Side-chain swaps in a nanobody designed against serine acetyltransferase

The target is serine acetyltransferase from Bacteroidales, possibly a single domain of it: MRYLGKKRTVLPHPVGIVIGEGVSLGYDCRIFQNVTIGVKSTKENIYPTIGDNVIISANAVIIGNIHIGNNVTIGAGSIVLSDVPNNAVVAGNPARIISYKK

The starting nanobody, numbered sequentially rather than by an antibody scheme: QVQLVESGGGSVQAGGSLRLSCVASGDTSSIFLMGWFRQAPGKEREGVAALLIDDGSAYYADSVKGRFTVSLDNAKNTVYLQMNSLKPEDTALYYCAAYLRRGDDESGFGVETYWGQGTQVTVSA

Here is the predicted structure of the unmutated complex.
Amino acid sequence: MRYLGKKRTVLPHPVGIVIGEGVSLGYDCRIFQNVTIGVKSTKENIYPTIGDNVIISANAVIIGNIHIGNNVTIGAGSIVLSDVPNNAVVAGNPARIISYKK
Amino acid sequence: QVQLVESGGGSVQAGGSLRLSCVASGDTSSIFLMGWFRQAPGKEREGVAALLIDDGSAYYADSVKGRFTVSLDNAKNTVYLQMNSLKPEDTALYYCAAYLRRGDDESGFGVETYWGQGTQVTVSA
Repeated sequence: MRYLGKKRTVLPHPVGIVIGEGVSLGYDCRIFQNVTIGVKSTKENIYPTIGDNVIISANAVIIGNIHIGNNVTIGAGSIVLSDVPNNAVVAGNPARIISYKK
Repeated sequence: QVQLVESGGGSVQAGGSLRLSCVASGDTSSIFLMGWFRQAPGKEREGVAALLIDDGSAYYADSVKGRFTVSLDNAKNTVYLQMNSLKPEDTALYYCAAYLRRGDDESGFGVETYWGQGTQVTVSA
């Protein structure tokens, strides 16, 4: 298992990952292949913030000045353009909440 | 800051081989991941290969696995992409990317990404 720094983020297959400047990640995240996080924004460079224990499945795209809560699962190929509350499972284009974890 | 320069592209017939190079310069000590991407005309950019700097683990897209090999020469700050058994569908502009960890982690894990300008690979039938 590969970790990125003290926050224990794992990149199981780090091919095709694109992470914009200023993106922040919490602890124990997993980021799969071909995931895109963040885009350039205003001169303040406000990018997505991502909480703890977030799973970002293959080919997902997360863009905008948005917050992804803790214990979130983002389904493969999802296009996430809005805040995601804690414990949510989201999928689709645009992504919508399809369930909550306990 | 980091600058990346790719080289080694060219034209080759199907079944041939090419070796791409990506030379990194500047403050390279913060690089934790190097990646190869490609973009063909009319298609979205796709990841091809990646190399974790800490332990040298290499990863590949399914479409190139077994044909392409990524490696690192630390002394020269150079990442290579050896491309064997080339197919016309490998025709693309190939880019390298370097991923740098930035800042302390008090406010979060920061990442800075640097891109090269690309080197063209053309594979004829």

All structures and binding outcomes here are computed predictions, not measurements.

The first candidate is E112Y, in the binder's CDR3, where E112 sits near the like-charged target E21. There is reason to expect much weaker binding, and the starting design remains the incumbent. No reliable complex emerges, so the contacts cannot explain why removing an apparent repulsion hurts.

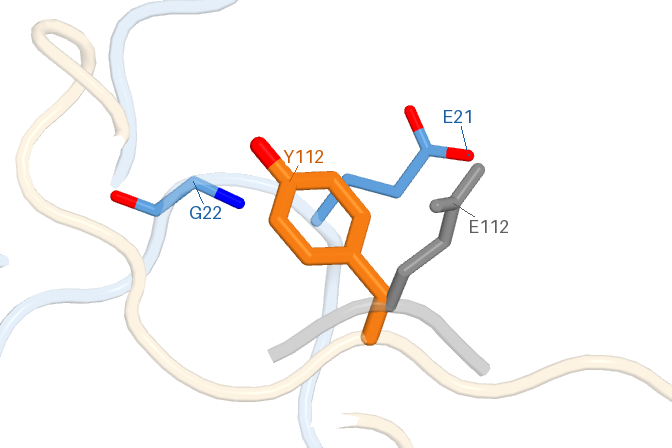
E112Y overlaid on the earlier pose, with the old side chain gray, the new one orange and target E21 and G22 blue. Only one of the repeated predictions is pictured each time, with dashes for its possible hydrogen bonds; the text goes by what most predictions agree on, which may be fewer bonds.

D105Y/T113R changes CDR3 where D105 rests against target K6 and T113 hydrogen-bonds to the backbone of target I19. With these swaps, the complex is predicted to form far less readily. Its geometry is uncertain. Losing an acid beside a lysine could matter, as could crowding by the arginine.

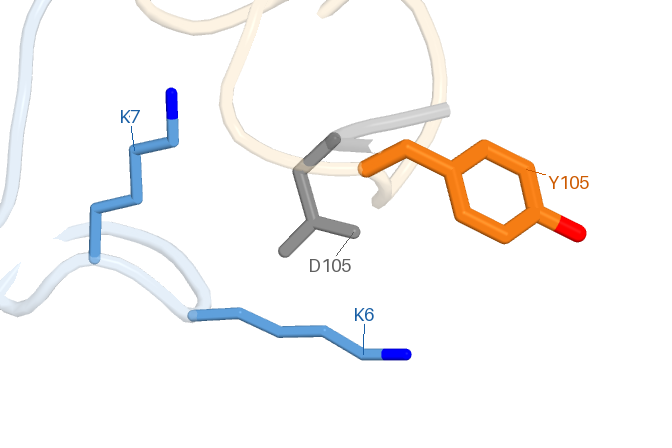
D105Y with target K6 and K7.

Y99W/D105L replaces the same aspartate along with CDR3's Y99, which lies against target I17 and hydrogen-bonds to its backbone. Relative to the incumbent, predicted binding is far worse. The nanobody finds no convincing placement. Tryptophan may be unable to reproduce the tyrosine's hydrogen bond, though the leucine could also contribute.

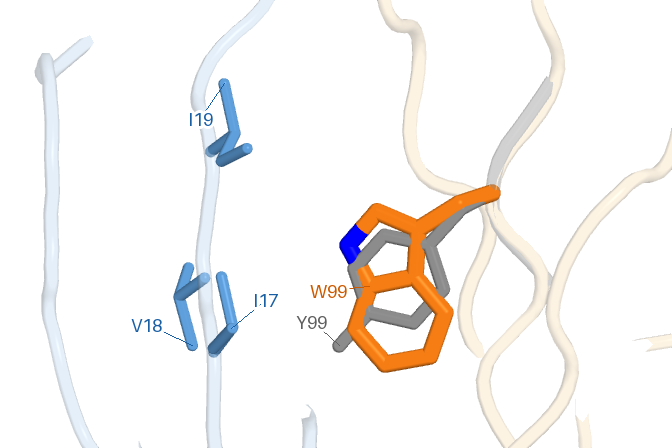
Y99W overlaid on the earlier pose, with target I17, V18 and I19.

S57G/G110N alters a CDR2 serine that hydrogen-bonds to target R2 and a CDR3 glycine that grazes target V23. We can expect binding to be about the same, and the incumbent stays. The nanobody shifts: G57 has no lasting contact, N110 meets target S24, Y99 reaches target I19, and the backbones of D105 and V111 hydrogen-bond to target Y27 and V23, respectively. Gains and losses plausibly cancel.

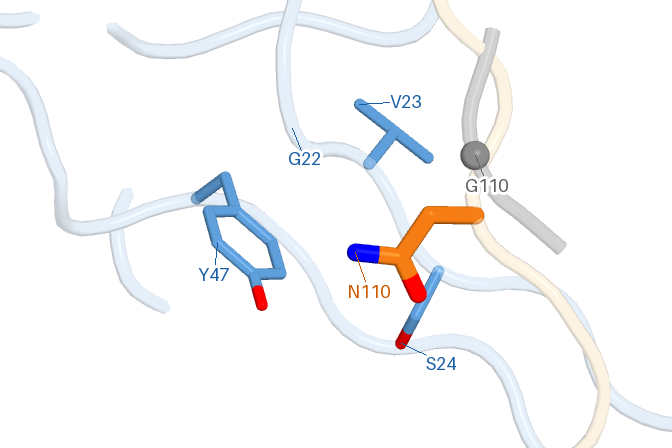
G110N with target G22, V23, S24 and Y47.

In L52F/D105G, the outgoing residues are CDR2's L52, against target R2, and D105, against target K6. The modelled complex forms more readily, and this becomes the incumbent. F52 keeps R2 and adds target P14, while G105 only brushes target G5 and K7, and binder F109 loses target L4. An aromatic face suits both arginine and proline, which may explain the gain, but the glycine's share cannot be separated.

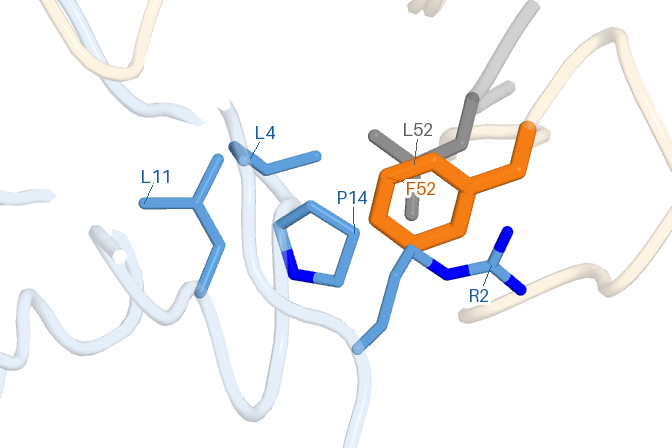
L52F with target R2, L4, L11 and P14.

L33F enlarges a CDR1 leucine that also touches target P14. It is predicted to bind far worse than the incumbent. There is no dependable model of the complex, but I suspect this side of the proline has too little room for a ring.

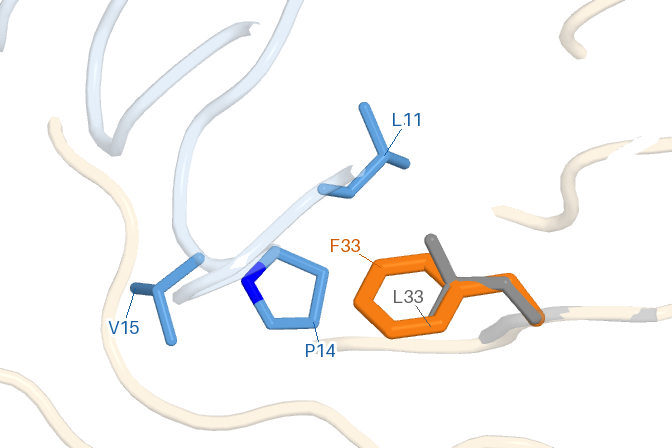
L33F overlaid on the earlier pose, with target L11, P14 and V15.

D55H replaces a CDR2 aspartate that forms a salt bridge with target R2. The expectation is much weaker binding. No clear binding mode remains, and a mostly neutral histidine is presumably a poor partner for the arginine's charge.

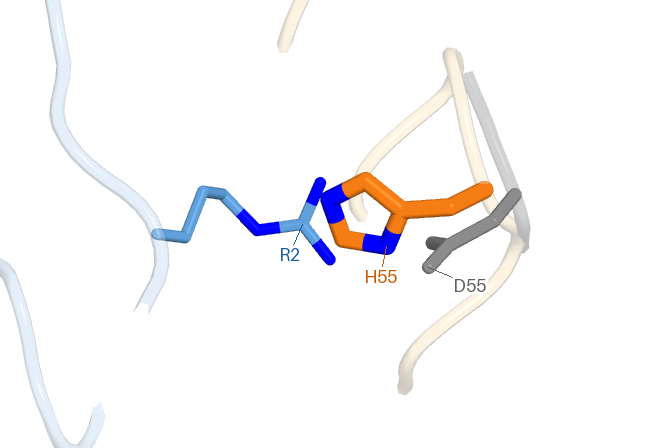
D55H overlaid on the earlier pose, with target R2.

Y59F removes the hydroxyl from a CDR2 tyrosine lying against target H13 and P14. The complex is computed to form far less readily, and its arrangement is unresolved. Phenylalanine could offer the same ring contacts, so these do not explain the loss; the hydroxyl may have a polar role.

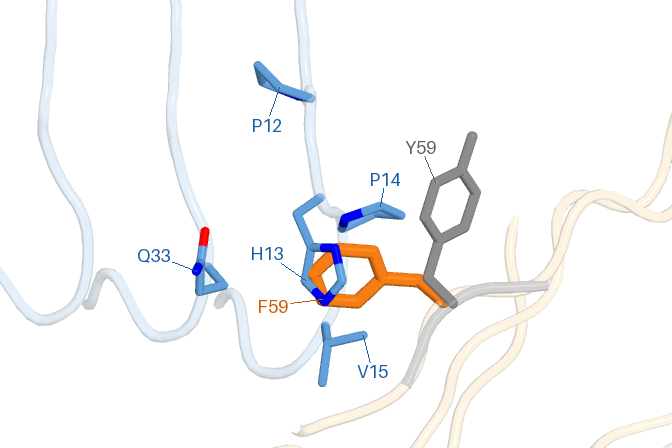
Y59F overlaid on the earlier pose, with target P12, H13, P14, V15 and Q33.

Y59W/G108S enlarges that same neighbour of target H13 and P14 and changes a CDR3 glycine with no persistent contact. Predicted binding falls far below the incumbent's, with no trustworthy placement. Together with Y59F, this suggests a specific need for tyrosine, although S108 might also disturb its loop.

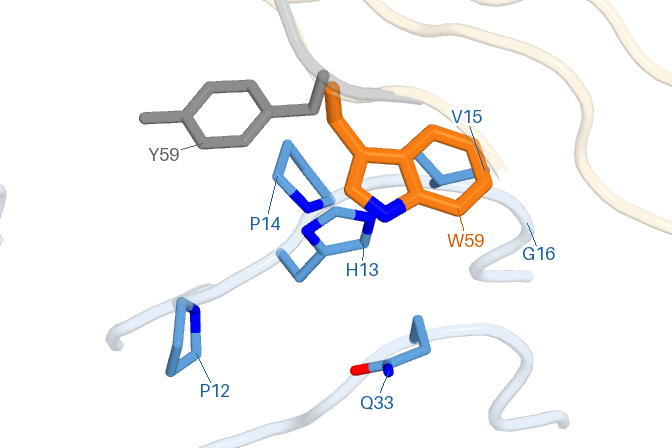
Y59W overlaid on the earlier pose, with target P12 through G16 and Q33.

E106D shortens a CDR3 acid that only skims target K7. There is reason to expect stronger binding, and the swap joins L52F/D105G in the incumbent. D106 now hydrogen-bonds to K7 through its own backbone. Since the charge is unchanged, the shorter side chain may help by letting the loop settle differently.

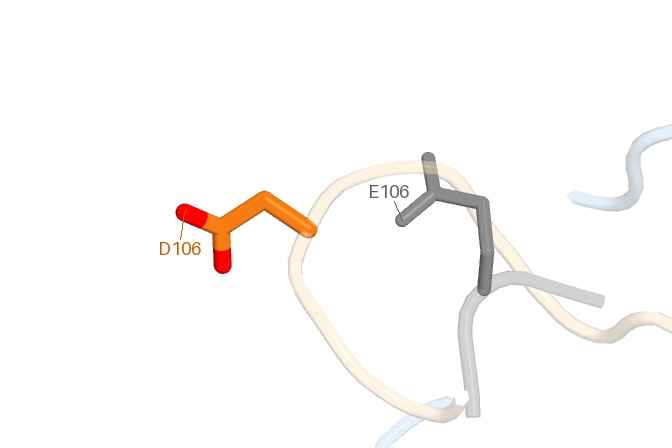
E106D with the old binder overlaid on the new pose and no target residue near enough to draw.

Y99K/E112Q replaces the tyrosine bonded to target I17 and neutralizes the acid near target E21. The complex is expected to form far less readily, and no credible pose is found. Lysine lacks the ring and hydroxyl that suit I17, but E112 also resisted its earlier swap, so either change could be responsible.

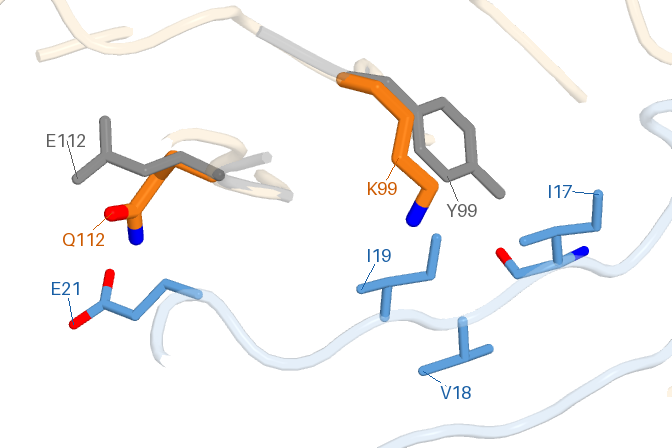
Y99K/E112Q overlaid on the earlier pose, with target I17, V18, I19 and E21.

A50F/Y99N changes that tyrosine along with CDR2's A50, which nestles against target P14 and V15. Relative to the incumbent, modelled binding is far worse, and the interface is undefined. Phenylalanine may overfill the alanine's space, while asparagine may fall short of target I17.

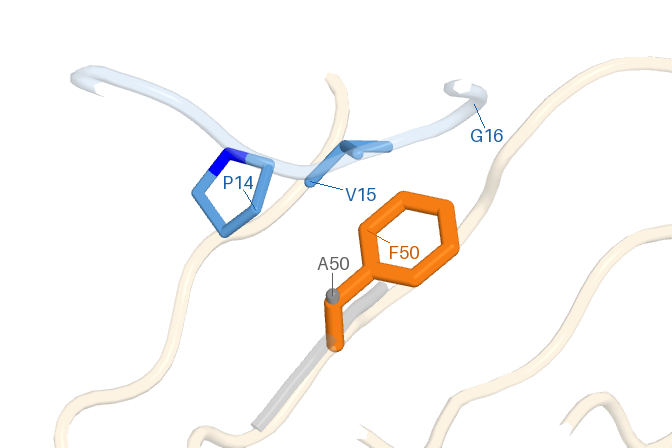
A50F overlaid on the earlier pose, with target P14, V15 and G16.

F52T replaces the ring that, in the incumbent, spans target R2, L4 and P14. Much weaker binding is expected. The nanobody has no settled position, probably because threonine is too small and polar to cover a surface that leucine served and phenylalanine covers more broadly.

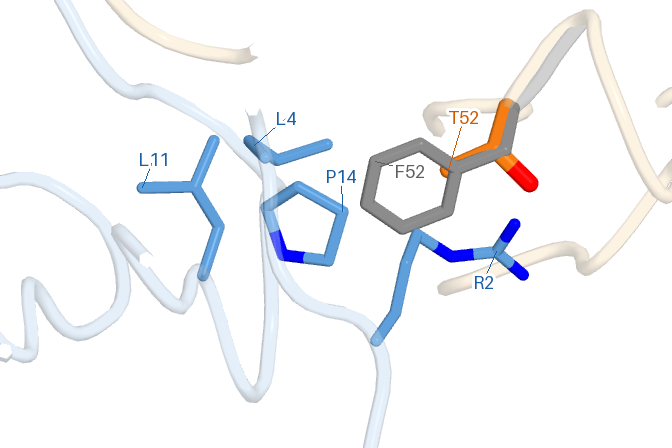
F52T overlaid on the earlier pose, with target R2, L4, L11 and P14.

F109Y adds a hydroxyl to a CDR3 ring that now sits against target L4, T9 and L25. The predicted complex forms far less readily. The nanobody moves, leaving Y109 in only glancing contact with target K7 and L25. Binder F52, S57 and D104 lose target L4, R2 and K6, respectively. The hydroxyl seems to fit poorly in this largely nonpolar patch.

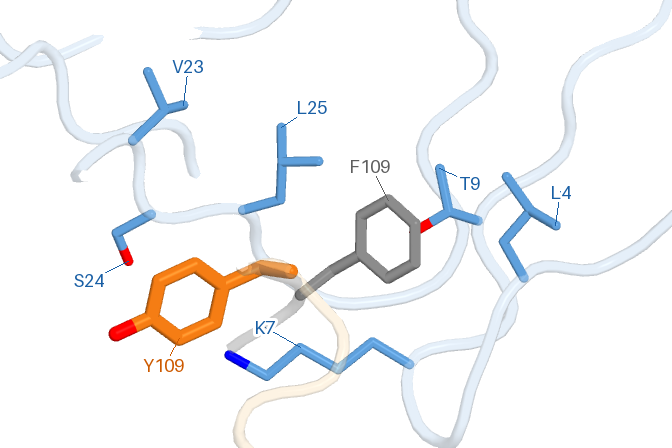
F109Y with target L4, K7, T9, V23, S24 and L25.

L33R/F109L puts a charge where L33 meets target P14 and removes the ring from the patch at target L4, T9 and L25. It is computed to bind far worse than the incumbent, with no reliable structure to inspect. Arginine may crowd the proline as phenylalanine seemed to, and leucine may underfill the patch.

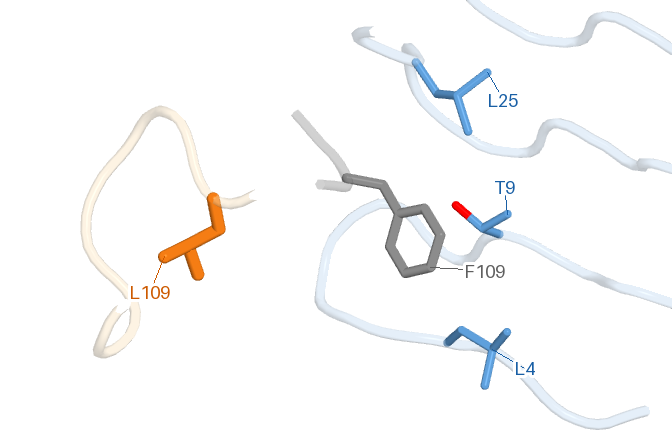
F109L overlaid on the earlier pose, with target L4, T9 and L25.

D104N/F109I neutralizes a CDR3 acid resting on target K6 and puts isoleucine into the same patch. We should expect much weaker binding. In a shifted pose, N104 has no stable partner and I109 keeps only target L4. The swaps at 109 are all consistent with a need for phenylalanine's shape, though here the lost charge may also count.

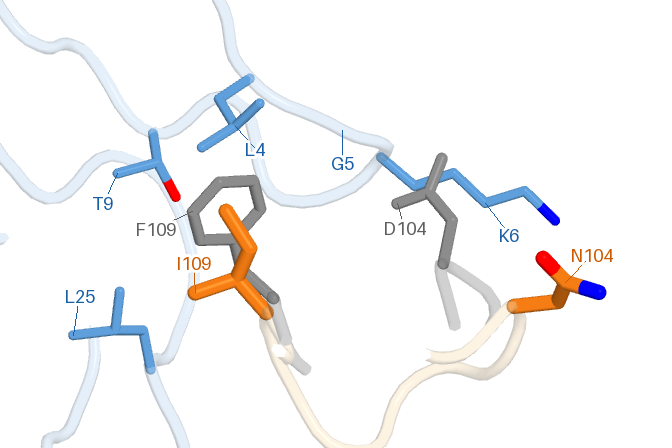
D104N/F109I with target L4, G5, K6, T9 and L25.

D54N/R101F changes CDR2's D54, which in the incumbent forms a salt bridge with target R2, and CDR3's R101, which scarcely reaches target L4 and G5. The complex is predicted to form more readily, and both swaps are kept. N54 holds R2 by a hydrogen bond and F101 lies against L4 and G5, while binder D104 loses target K6 and D106 loses its bond to target K7. The new nonpolar contact plausibly outweighs those losses, but neither swap is tested alone.

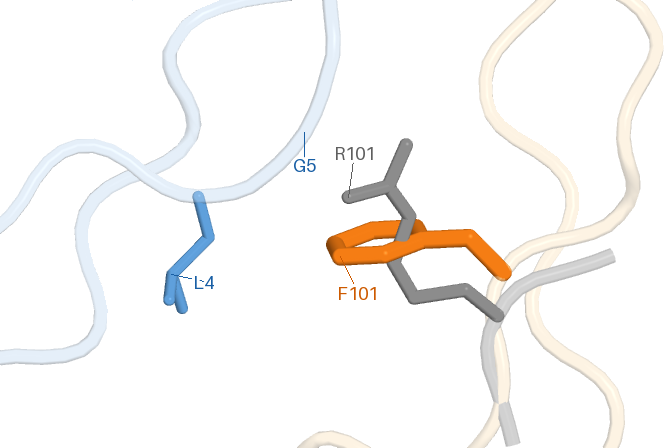
R101F with target L4 and G5.

The best design overall carries L52F/D54N/R101F/D105G/E106D, has a confidently modelled interface and is predicted to bind far better than the start: QVQLVESGGGSVQAGGSLRLSCVASGDTSSIFLMGWFRQAPGKEREGVAALFINDGSAYYADSVKGRFTVSLDNAKNTVYLQMNSLKPEDTALYYCAAYLFRGDGDSGFGVETYWGQGTQVTVSA

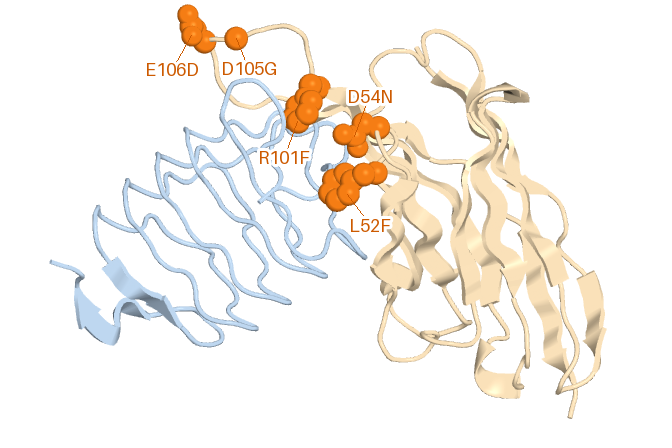
The final complex, with the target pale blue, the binder pale orange and the side chains that differ from the start as orange spheres.

The predictions favor a binder that covers this target's loops with closely fitted nonpolar side chains. Binder F32, F52 and F101 gather around target L4, while L33, A50, F52 and Y59 surround target P14. Phenylalanine suits 52 and apparently 101, but 33 favors leucine, 59 favors tyrosine with its hydroxyl, and 50 probably needs to stay small. Position 109 favors phenylalanine against target L25. Framework F37 and W115 on target V18, V111 on target I19 and the backbone bond from Y60 to target H13 complete the surface, though none is varied.

Among polar contacts, the models favor an acid at binder 55 facing target R2, with hydrogen-bonding side chains at 54 and 57. They also appear to favor tyrosine at 99 against target I17, although it is only ever swapped alongside another residue. Glycine at 105 and aspartate at 106 suit the CDR3 stretch near target K7. The predictions argue against extra bulk at 33, a small polar residue at 52, a hydroxyl at 109, and assuming that binder E112 should go merely because it sits near target E21.